How does a binder grip a surface where greasy side chains lie among charged ones? The site on this target, a bacterial four-helix bundle protein, mixes leucine, valine and methionine with acidic and basic residues across helices and their adjoining loops. Covering the nonpolar groups is favorable, but any charge buried along with them needs a partner to replace the water it loses.

Target sequence: MKEDMKERTFQFATRIVKLCRVLDDTPGAARTLAKQLLRSGTSIGANVEEGQGSQSKADFVSKYSIACKEARETHYWLRLLVASELMTESRLSELIDESNQLIAILTTIIKKTKEGMK

Starting binder, a nanobody: QVQLQESGGGLVQAGGSLRLSCAASGSTSDIVRMGWYRQAPGKLRELVAAIFGPGVTVYADSVKGRFTISRDNAKNTVYLQMNSLKAEDTAVYYCNAQTLRAGDYAKYWGQGTQVTVSS

Folding the sequences together gives this model.
Amino acid sequence: MKEDMKERTFQFATRIVKLCRVLDDTPGAARTLAKQLLRSGTSIGANVEEGQGSQSKADFVSKYSIACKEARETHYWLRLLVASELMTESRLSELIDESNQLIAILTTIIKKTKEGMK
Amino acid sequence: QVQLQESGGGLVQAGGSLRLSCAASGSTSDIVRMGWYRQAPGKLRELVAAIFGPGVTVYADSVKGRFTISRDNAKNTVYLQMNSLKAEDTAVYYCNAQTLRAGDYAKYWGQGTQVTVSS
Repeated sequence: MKEDMKERTFQFATRIVKLCRVLDDTPGAARTLAKQLLRSGTSIGANVEEGQGSQSKADFVSKYSIACKEARETHYWLRLLVASELMTESRLSELIDESNQLIAILTTIIKKTKEGMK
Repeated sequence: QVQLQESGGGLVQAGGSLRLSCAASGSTSDIVRMGWYRQAPGKLRELVAAIFGPGVTVYADSVKGRFTISRDNAKNTVYLQMNSLKAEDTAVYYCNAQTLRAGDYAKYWGQGTQVTVSS
């Protein structure tokens, strides 16, 4: 996997921001969920950025583990939007799939980095 | 691109009813939310009601129980049934559509229709 994780997670964050604009314009549950989704969805890339600037494998693993946690949370919020009928699955399928791919990629990177720490 | 055409505004006595219509044309399959906003002179534009693609509706507190948003998907038209109208409902009412396609977000507005509630 030789993808630019900084760029990939940045592009994911921009898509999350655009989705949240639809939800934030409506008070109540939609706006509340938008705030949660925005925080978690943009934090993935923020932690990848910090991890790639780290000087130790332990700090890198720590930052990427946070990014992975945020990706799992983002995956949950996206599924909740579909289940609550605020968005259709067809509208969110690409974002849901990308969040799932980010979880898998981050998990693999963390595992390989931990193996190299022996 | 989405175009929106409002109709149904006018003058009505307090306690009366009106039904607003908004027909959408163009790239209507990209619409993820439609809604009605209103703006009275000297006030900010405010959300009145919205309907999301799957059918969930949301209302401003000031209109709950009196207004109903509904949709006819075959005609790409949303309606705002306004009952028990009050003087404070007097405003220009704007139809709004929000689209989301491949991560691109856009917002579209109708020209507005005047609703005037007389006492």

All structures and outcomes here come from computational prediction, with no laboratory measurement behind them. Residues are numbered sequentially along each chain, without an antibody numbering scheme. Each variant carries one swap in the binder and is compared with the parent sequence, meaning the best design so far.

Binder Y105, in CDR3, rests against target K18, R21 and V22. Does Y105F damage the interface?

Result: Yes, predicted binding suffers greatly, and the variant has no reliable placement on the target. Only the hydroxyl is removed, so a polar group may matter beside these basic residues, although the parent's contacts show no hydrogen bond to explain it.

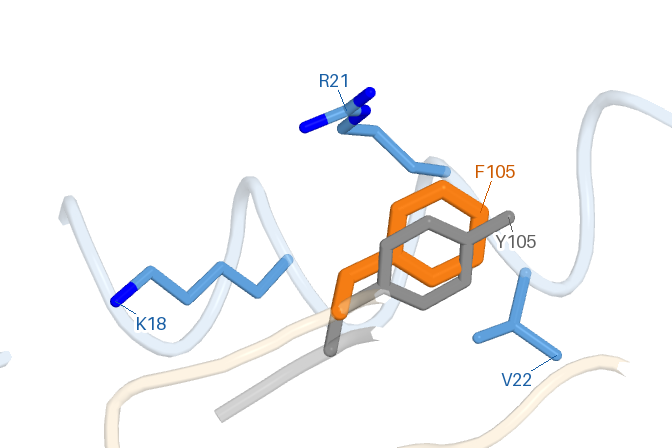
Y105F beside target K18, R21 and V22, with the old side chain gray, the new one orange and target residues blue. Dashes in these pictures mark polar contacts in a single prediction; the text counts only contacts that most of the models share.

In CDR2, binder P54 lies against the target loop of E85, L86, M87 and T88. Following P54F, how does the binder compare with the parent sequence?

Result: It is predicted to bind far worse, with no dependable bound structure. Proline is compact and restricts the backbone, and phenylalanine probably sacrifices a fit that relies on those traits.

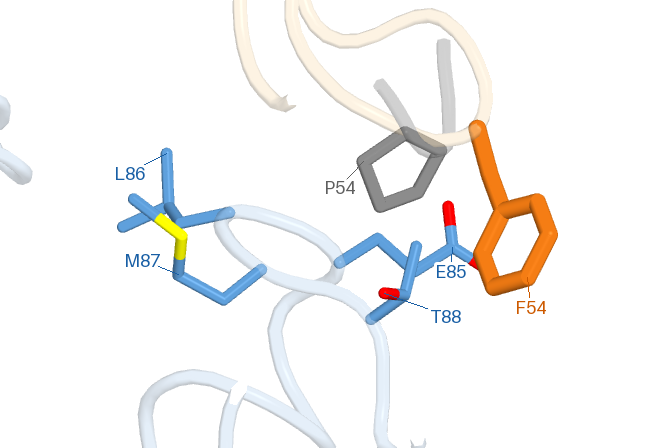
P54F with target E85, L86, M87 and T88.

Binder S29, in CDR1, hydrogen bonds through its backbone to target R91. How does S29W change affinity?

Result: It lowers predicted affinity and leaves the docking uncertain. Tryptophan has the same backbone atoms, but its bulk may keep the loop from presenting them to the arginine.

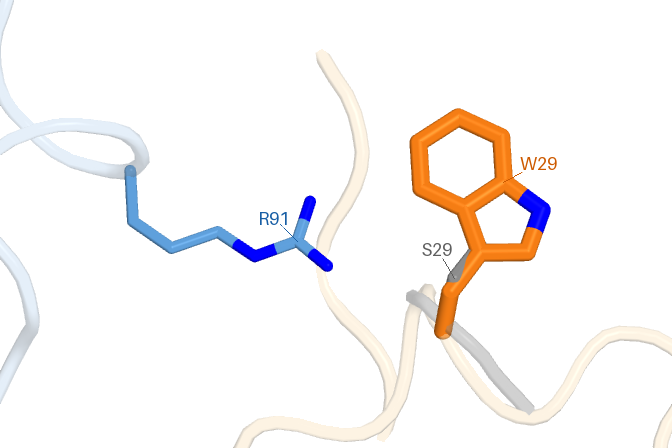
S29W near target R91.

Binder V32, also in CDR1, sits among target V22, M87 and R91. Is binding lower or higher after V32W?

Result: Much lower, by prediction, and no convincing complex emerges. The space between these three target residues is probably too small for an indole ring.

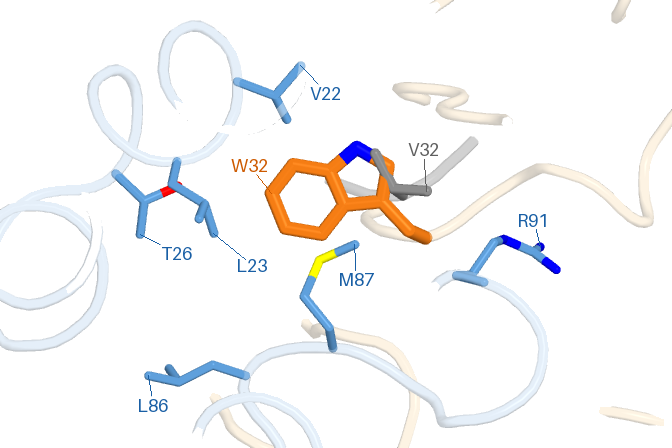
V32W amid target V22, L23, T26, L86, M87 and R91.

Binder L100, in CDR3, touches target K18 and L19, while its backbone hydrogen bonds to target R91. Does L100Q harm the interface?

Result: Yes, modelled binding suffers badly, and the new contacts cannot be trusted. Glutamine is near leucine in size, so the likely fault is a polar amide placed against a hydrocarbon surface.

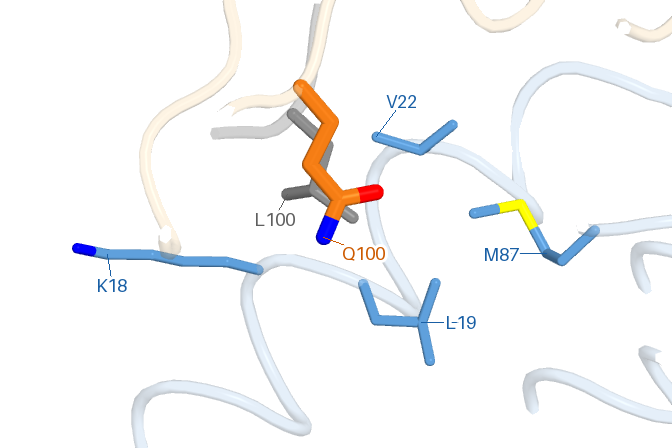
L100Q with target K18, L19, V22 and M87.

P54M puts a flexible side chain where the binder's proline meets target E85 through T88. How does this variant compare with the parent sequence?

Result: It is expected to bind far worse, and its position on the target is unresolved. Methionine adapts its shape more readily than phenylalanine, so flexibility and nonpolar character seem unable to replace proline's geometry.

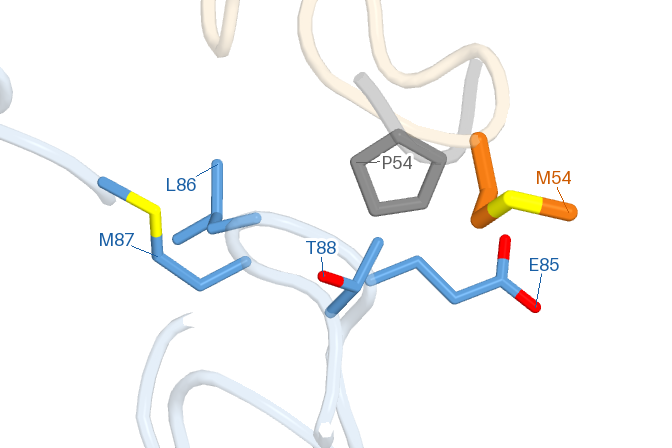
P54M beside target E85, L86, M87 and T88.

The backbone of binder G103, in CDR3, hydrogen bonds to target K18. What does G103N do to affinity?

Result: Predicted affinity is about unchanged, and the swap is not kept. Asparagine retains the backbone bond and reaches target R15, but binder D104 loses its salt bridge to target K18. The gain and loss may cancel.

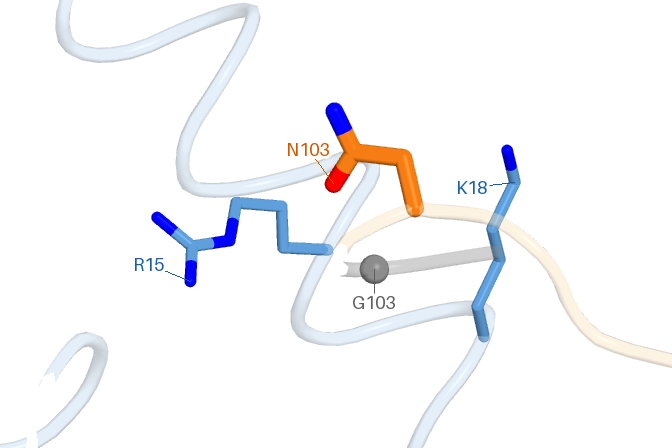
G103N with target R15 and K18.

P54L sets a branched aliphatic side chain in place of the proline that contacts target E85 through T88. Is binding lower or higher?

Result: Computed binding is far lower, again without a credible bound arrangement. Three larger hydrophobic residues have now failed here, which suggests that proline's small size or its backbone constraint is what counts.

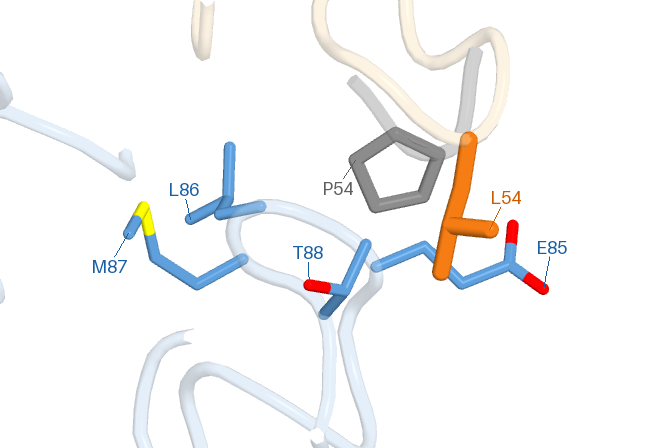
P54L alongside target E85, L86, M87 and T88.

Y105W enlarges the binder ring that lies against target K18, R21 and V22. Does it weaken the interface?

Result: Yes, predicted binding falls sharply, and no reliable complex forms in the model. With phenylalanine also failing, aromaticity alone appears insufficient. Tyrosine's particular shape and polar tip may both matter.

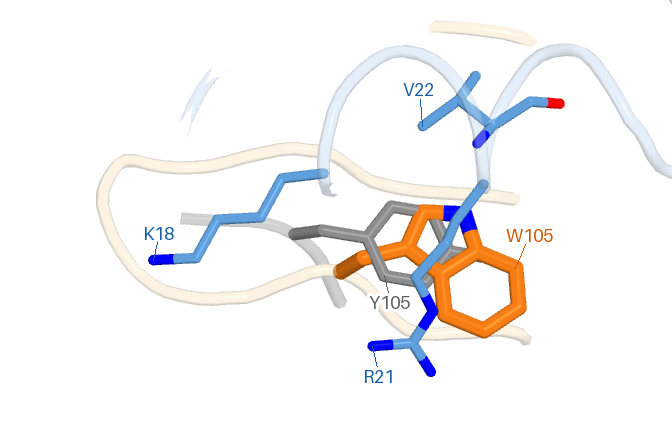
Y105W with target K18, R21 and V22.

Binder R33, in CDR1, touches target V22, forms a salt bridge with target D25, and hydrogen bonds to the target's D25 backbone and T26. After R33Y, how does the binder compare with the parent sequence?

Result: It is predicted to bind far worse and cannot be placed with confidence. Tyrosine removes the positive charge facing the aspartate, and its rigid ring probably cannot reproduce the hydrogen bonds.

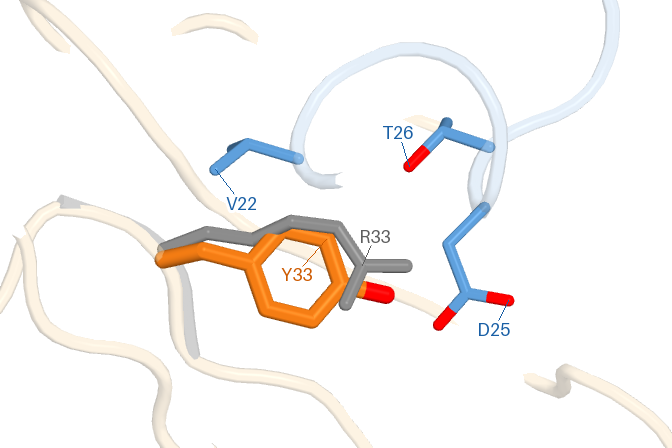
R33Y laid onto the parent's pose, with target V22, D25 and T26.

L100F puts an aromatic ring where the binder's leucine contacts target K18 and L19 and makes a backbone bond to target R91. How does affinity change?

Result: Predicted affinity rises greatly, and this variant becomes the parent sequence. F100 still touches target K18 and L19 and now reaches target L95. Fuller coverage of this nonpolar patch probably outweighs two backbone hydrogen bonds missing from the model, from binder position 100 to target R91 and from binder G103 to target K18.

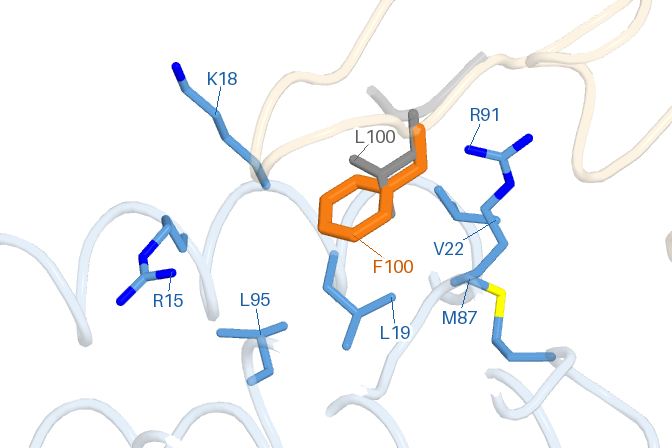
L100F among target R15, K18, L19, V22, M87, R91 and L95.

Binder R101, in CDR3, holds its positive charge close to that of target R91. Is binding lower or higher after R101K?

Result: Neither; predicted binding is essentially the same, and R101 stays. Lysine only grazes target R91, while binder V56 gains contact with target L86 and binder F100 makes the backbone bond to target R91. These changes bring no clear benefit, perhaps because the swap preserves the charge.

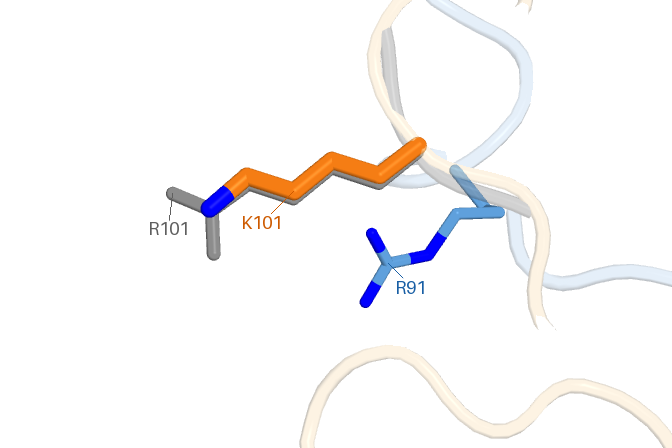
R101K near target R91.

In the current parent's model, binder R33 touches target V22 and hydrogen bonds to target T26. Does R33K damage the interface?

Result: No, it benefits predicted binding and is carried forward. K33 keeps both contacts and adds a salt bridge to target D25 and a hydrogen bond to the backbone of target V22. Binder V58 also meets target P27. Lysine's compact charged tip seems to fit this polar cluster better, while supplying the charge that tyrosine lacks.

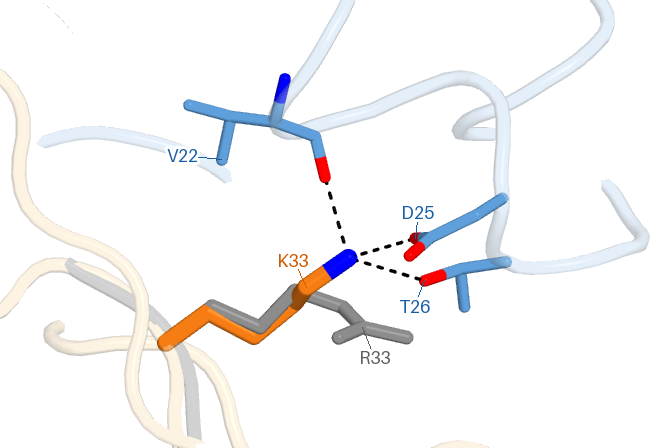
R33K with target V22, D25 and T26.

Binder P54 still lies along target E85, L86, M87 and T88. Following P54K, how does the binder compare with the parent sequence?

Result: Its modelled binding is worse. Lysine touches target E85 and T88 but loses L86 and M87, and it forms no salt bridge with the glutamate. A nearby opposite charge apparently cannot make up for proline's close fit.

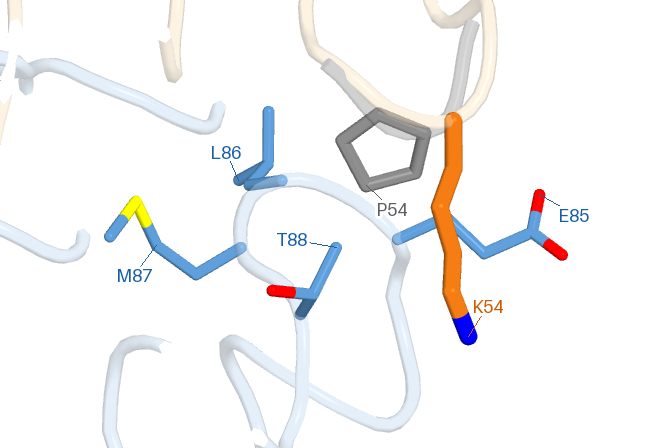
P54K beside target E85, L86, M87 and T88.

V32A shortens the binder side chain that contacts target V22, M87 and R91. What happens to affinity?

Result: It is predicted to rise, and the swap joins the parent sequence. A32 gives up target V22 but keeps M87 and R91. The backbones of binder D30 and I31 now hydrogen bond to target R91, which loses its salt bridge to binder D30 and its closeness to binder R101. Binder F52 also reaches target L23. A smaller residue probably lets CDR1 settle against the target, consistent with the failure of tryptophan here.

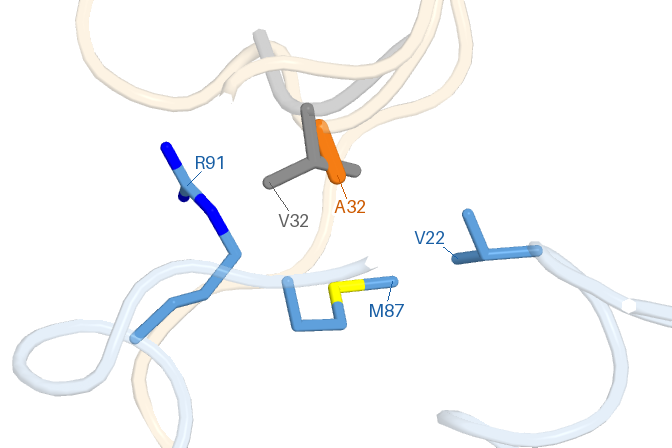
V32A with target V22, M87 and R91.

Y105D places an acid where the binder's tyrosine meets target K18, R21 and V22. Is binding lower or higher?

Result: Lower in the prediction, so tyrosine stays. Aspartate touches both basic residues and forms a salt bridge with target R21, but leaves target V22. Binder Q98 and F100 pick up that valine, and F100 also meets target M87, while binder A32 loses target R91. The charge pair seems to repay only part of what the phenol ring provides.

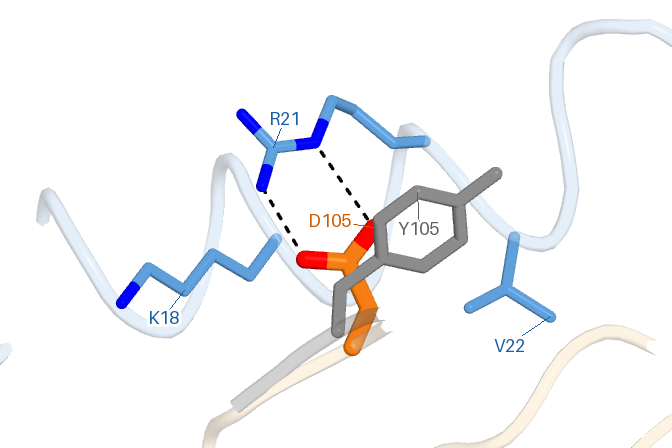
Y105D alongside target K18, R21 and V22.

Binder F100 now contacts target K18, L19, R91 and L95, with a backbone bond to that same arginine. Does F100R hurt the interface?

Result: Yes, expected binding suffers severely, and the model finds no trustworthy docking. Arginine probably brings an unpaired charge onto the leucines, between two positive target residues. As with glutamine, a polar end appears unwelcome here.

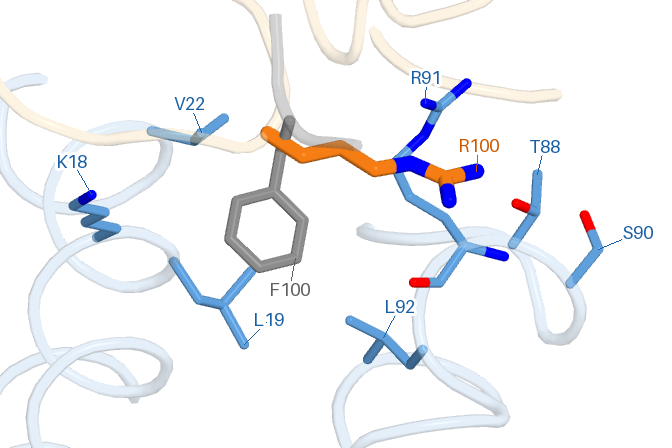
F100R laid onto the parent's pose, with target K18, L19, V22, T88, S90, R91 and L92.

S29T adds a methyl group to the binder serine whose backbone bonds to target R91. How does the variant compare with the parent sequence?

Result: It is predicted to bind comparably, and serine is retained. Threonine makes the same backbone bond. The position seems to tolerate a small addition, though not the bulk of tryptophan.

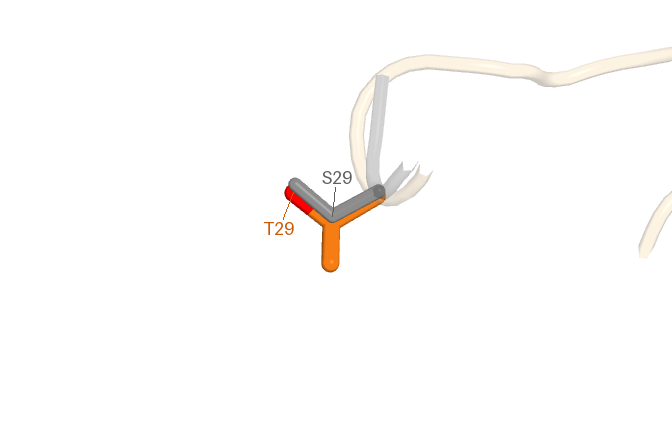
S29T, with no target residue close enough to be drawn.

Y105V puts a short, branched side chain in place of the binder ring that touches target K18, R21 and V22. How does it change affinity?

Result: It lowers predicted affinity greatly and is not kept. Valine contacts target K18 and V22 but misses R21. Binder F100 gains target V22, while binder A32 loses target R91 and binder F52 loses target L23. Valine probably lacks both the reach and the polarity that suit tyrosine to this spot.

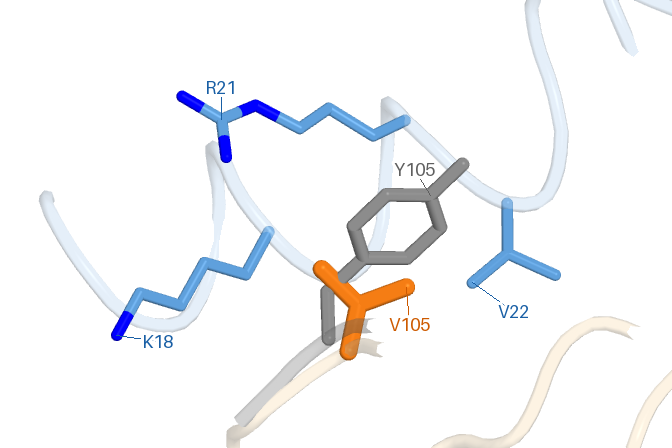
Y105V with target K18, R21 and V22.

The best design overall is V32A+R33K+L100F. It is predicted to bind far better than the starting nanobody, and its interface is modelled with confidence.

Final sequence: QVQLQESGGGLVQAGGSLRLSCAASGSTSDIAKMGWYRQAPGKLRELVAAIFGPGVTVYADSVKGRFTISRDNAKNTVYLQMNSLKAEDTAVYYCNAQTFRAGDYAKYWGQGTQVTVSS

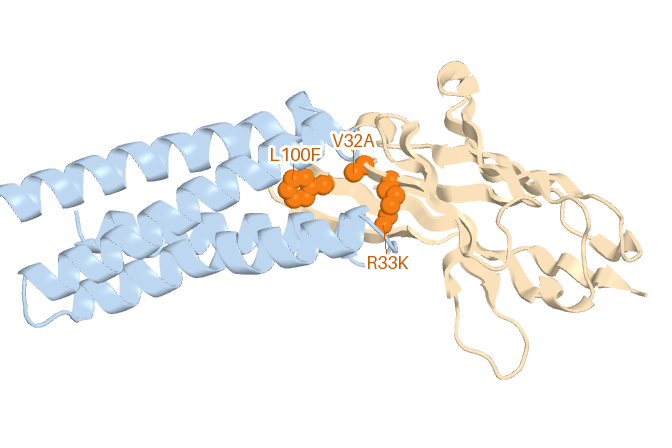
The whole final complex, with the target pale blue, the binder pale orange and the side chains changed by V32A+R33K+L100F as orange spheres.

For this target, the predictions favor a large nonpolar side chain at binder position 100, with phenylalanine covering target L19 and L95 between K18 and R91. They favor a positive residue at binder position 33, preferably lysine, to meet target D25 and T26. A small residue at binder position 32 does best, apparently helping the backbone of binder residues 29 to 31 engage target R91. Binder P54, against the target's E85 to T88 loop, and binder Y105, against target K18, R21 and V22, outperform every replacement tried.

The predictions disfavor bulk at binder positions 29 and 32, polar or charged ends at 100, tyrosine at 33, and larger residues at 54. Modest swaps at 29, 101 and 103 make little difference. Adding a charge at 54 or 105 to complement a target neighbor lowers predicted binding, so the existing fit at those positions is worth preserving.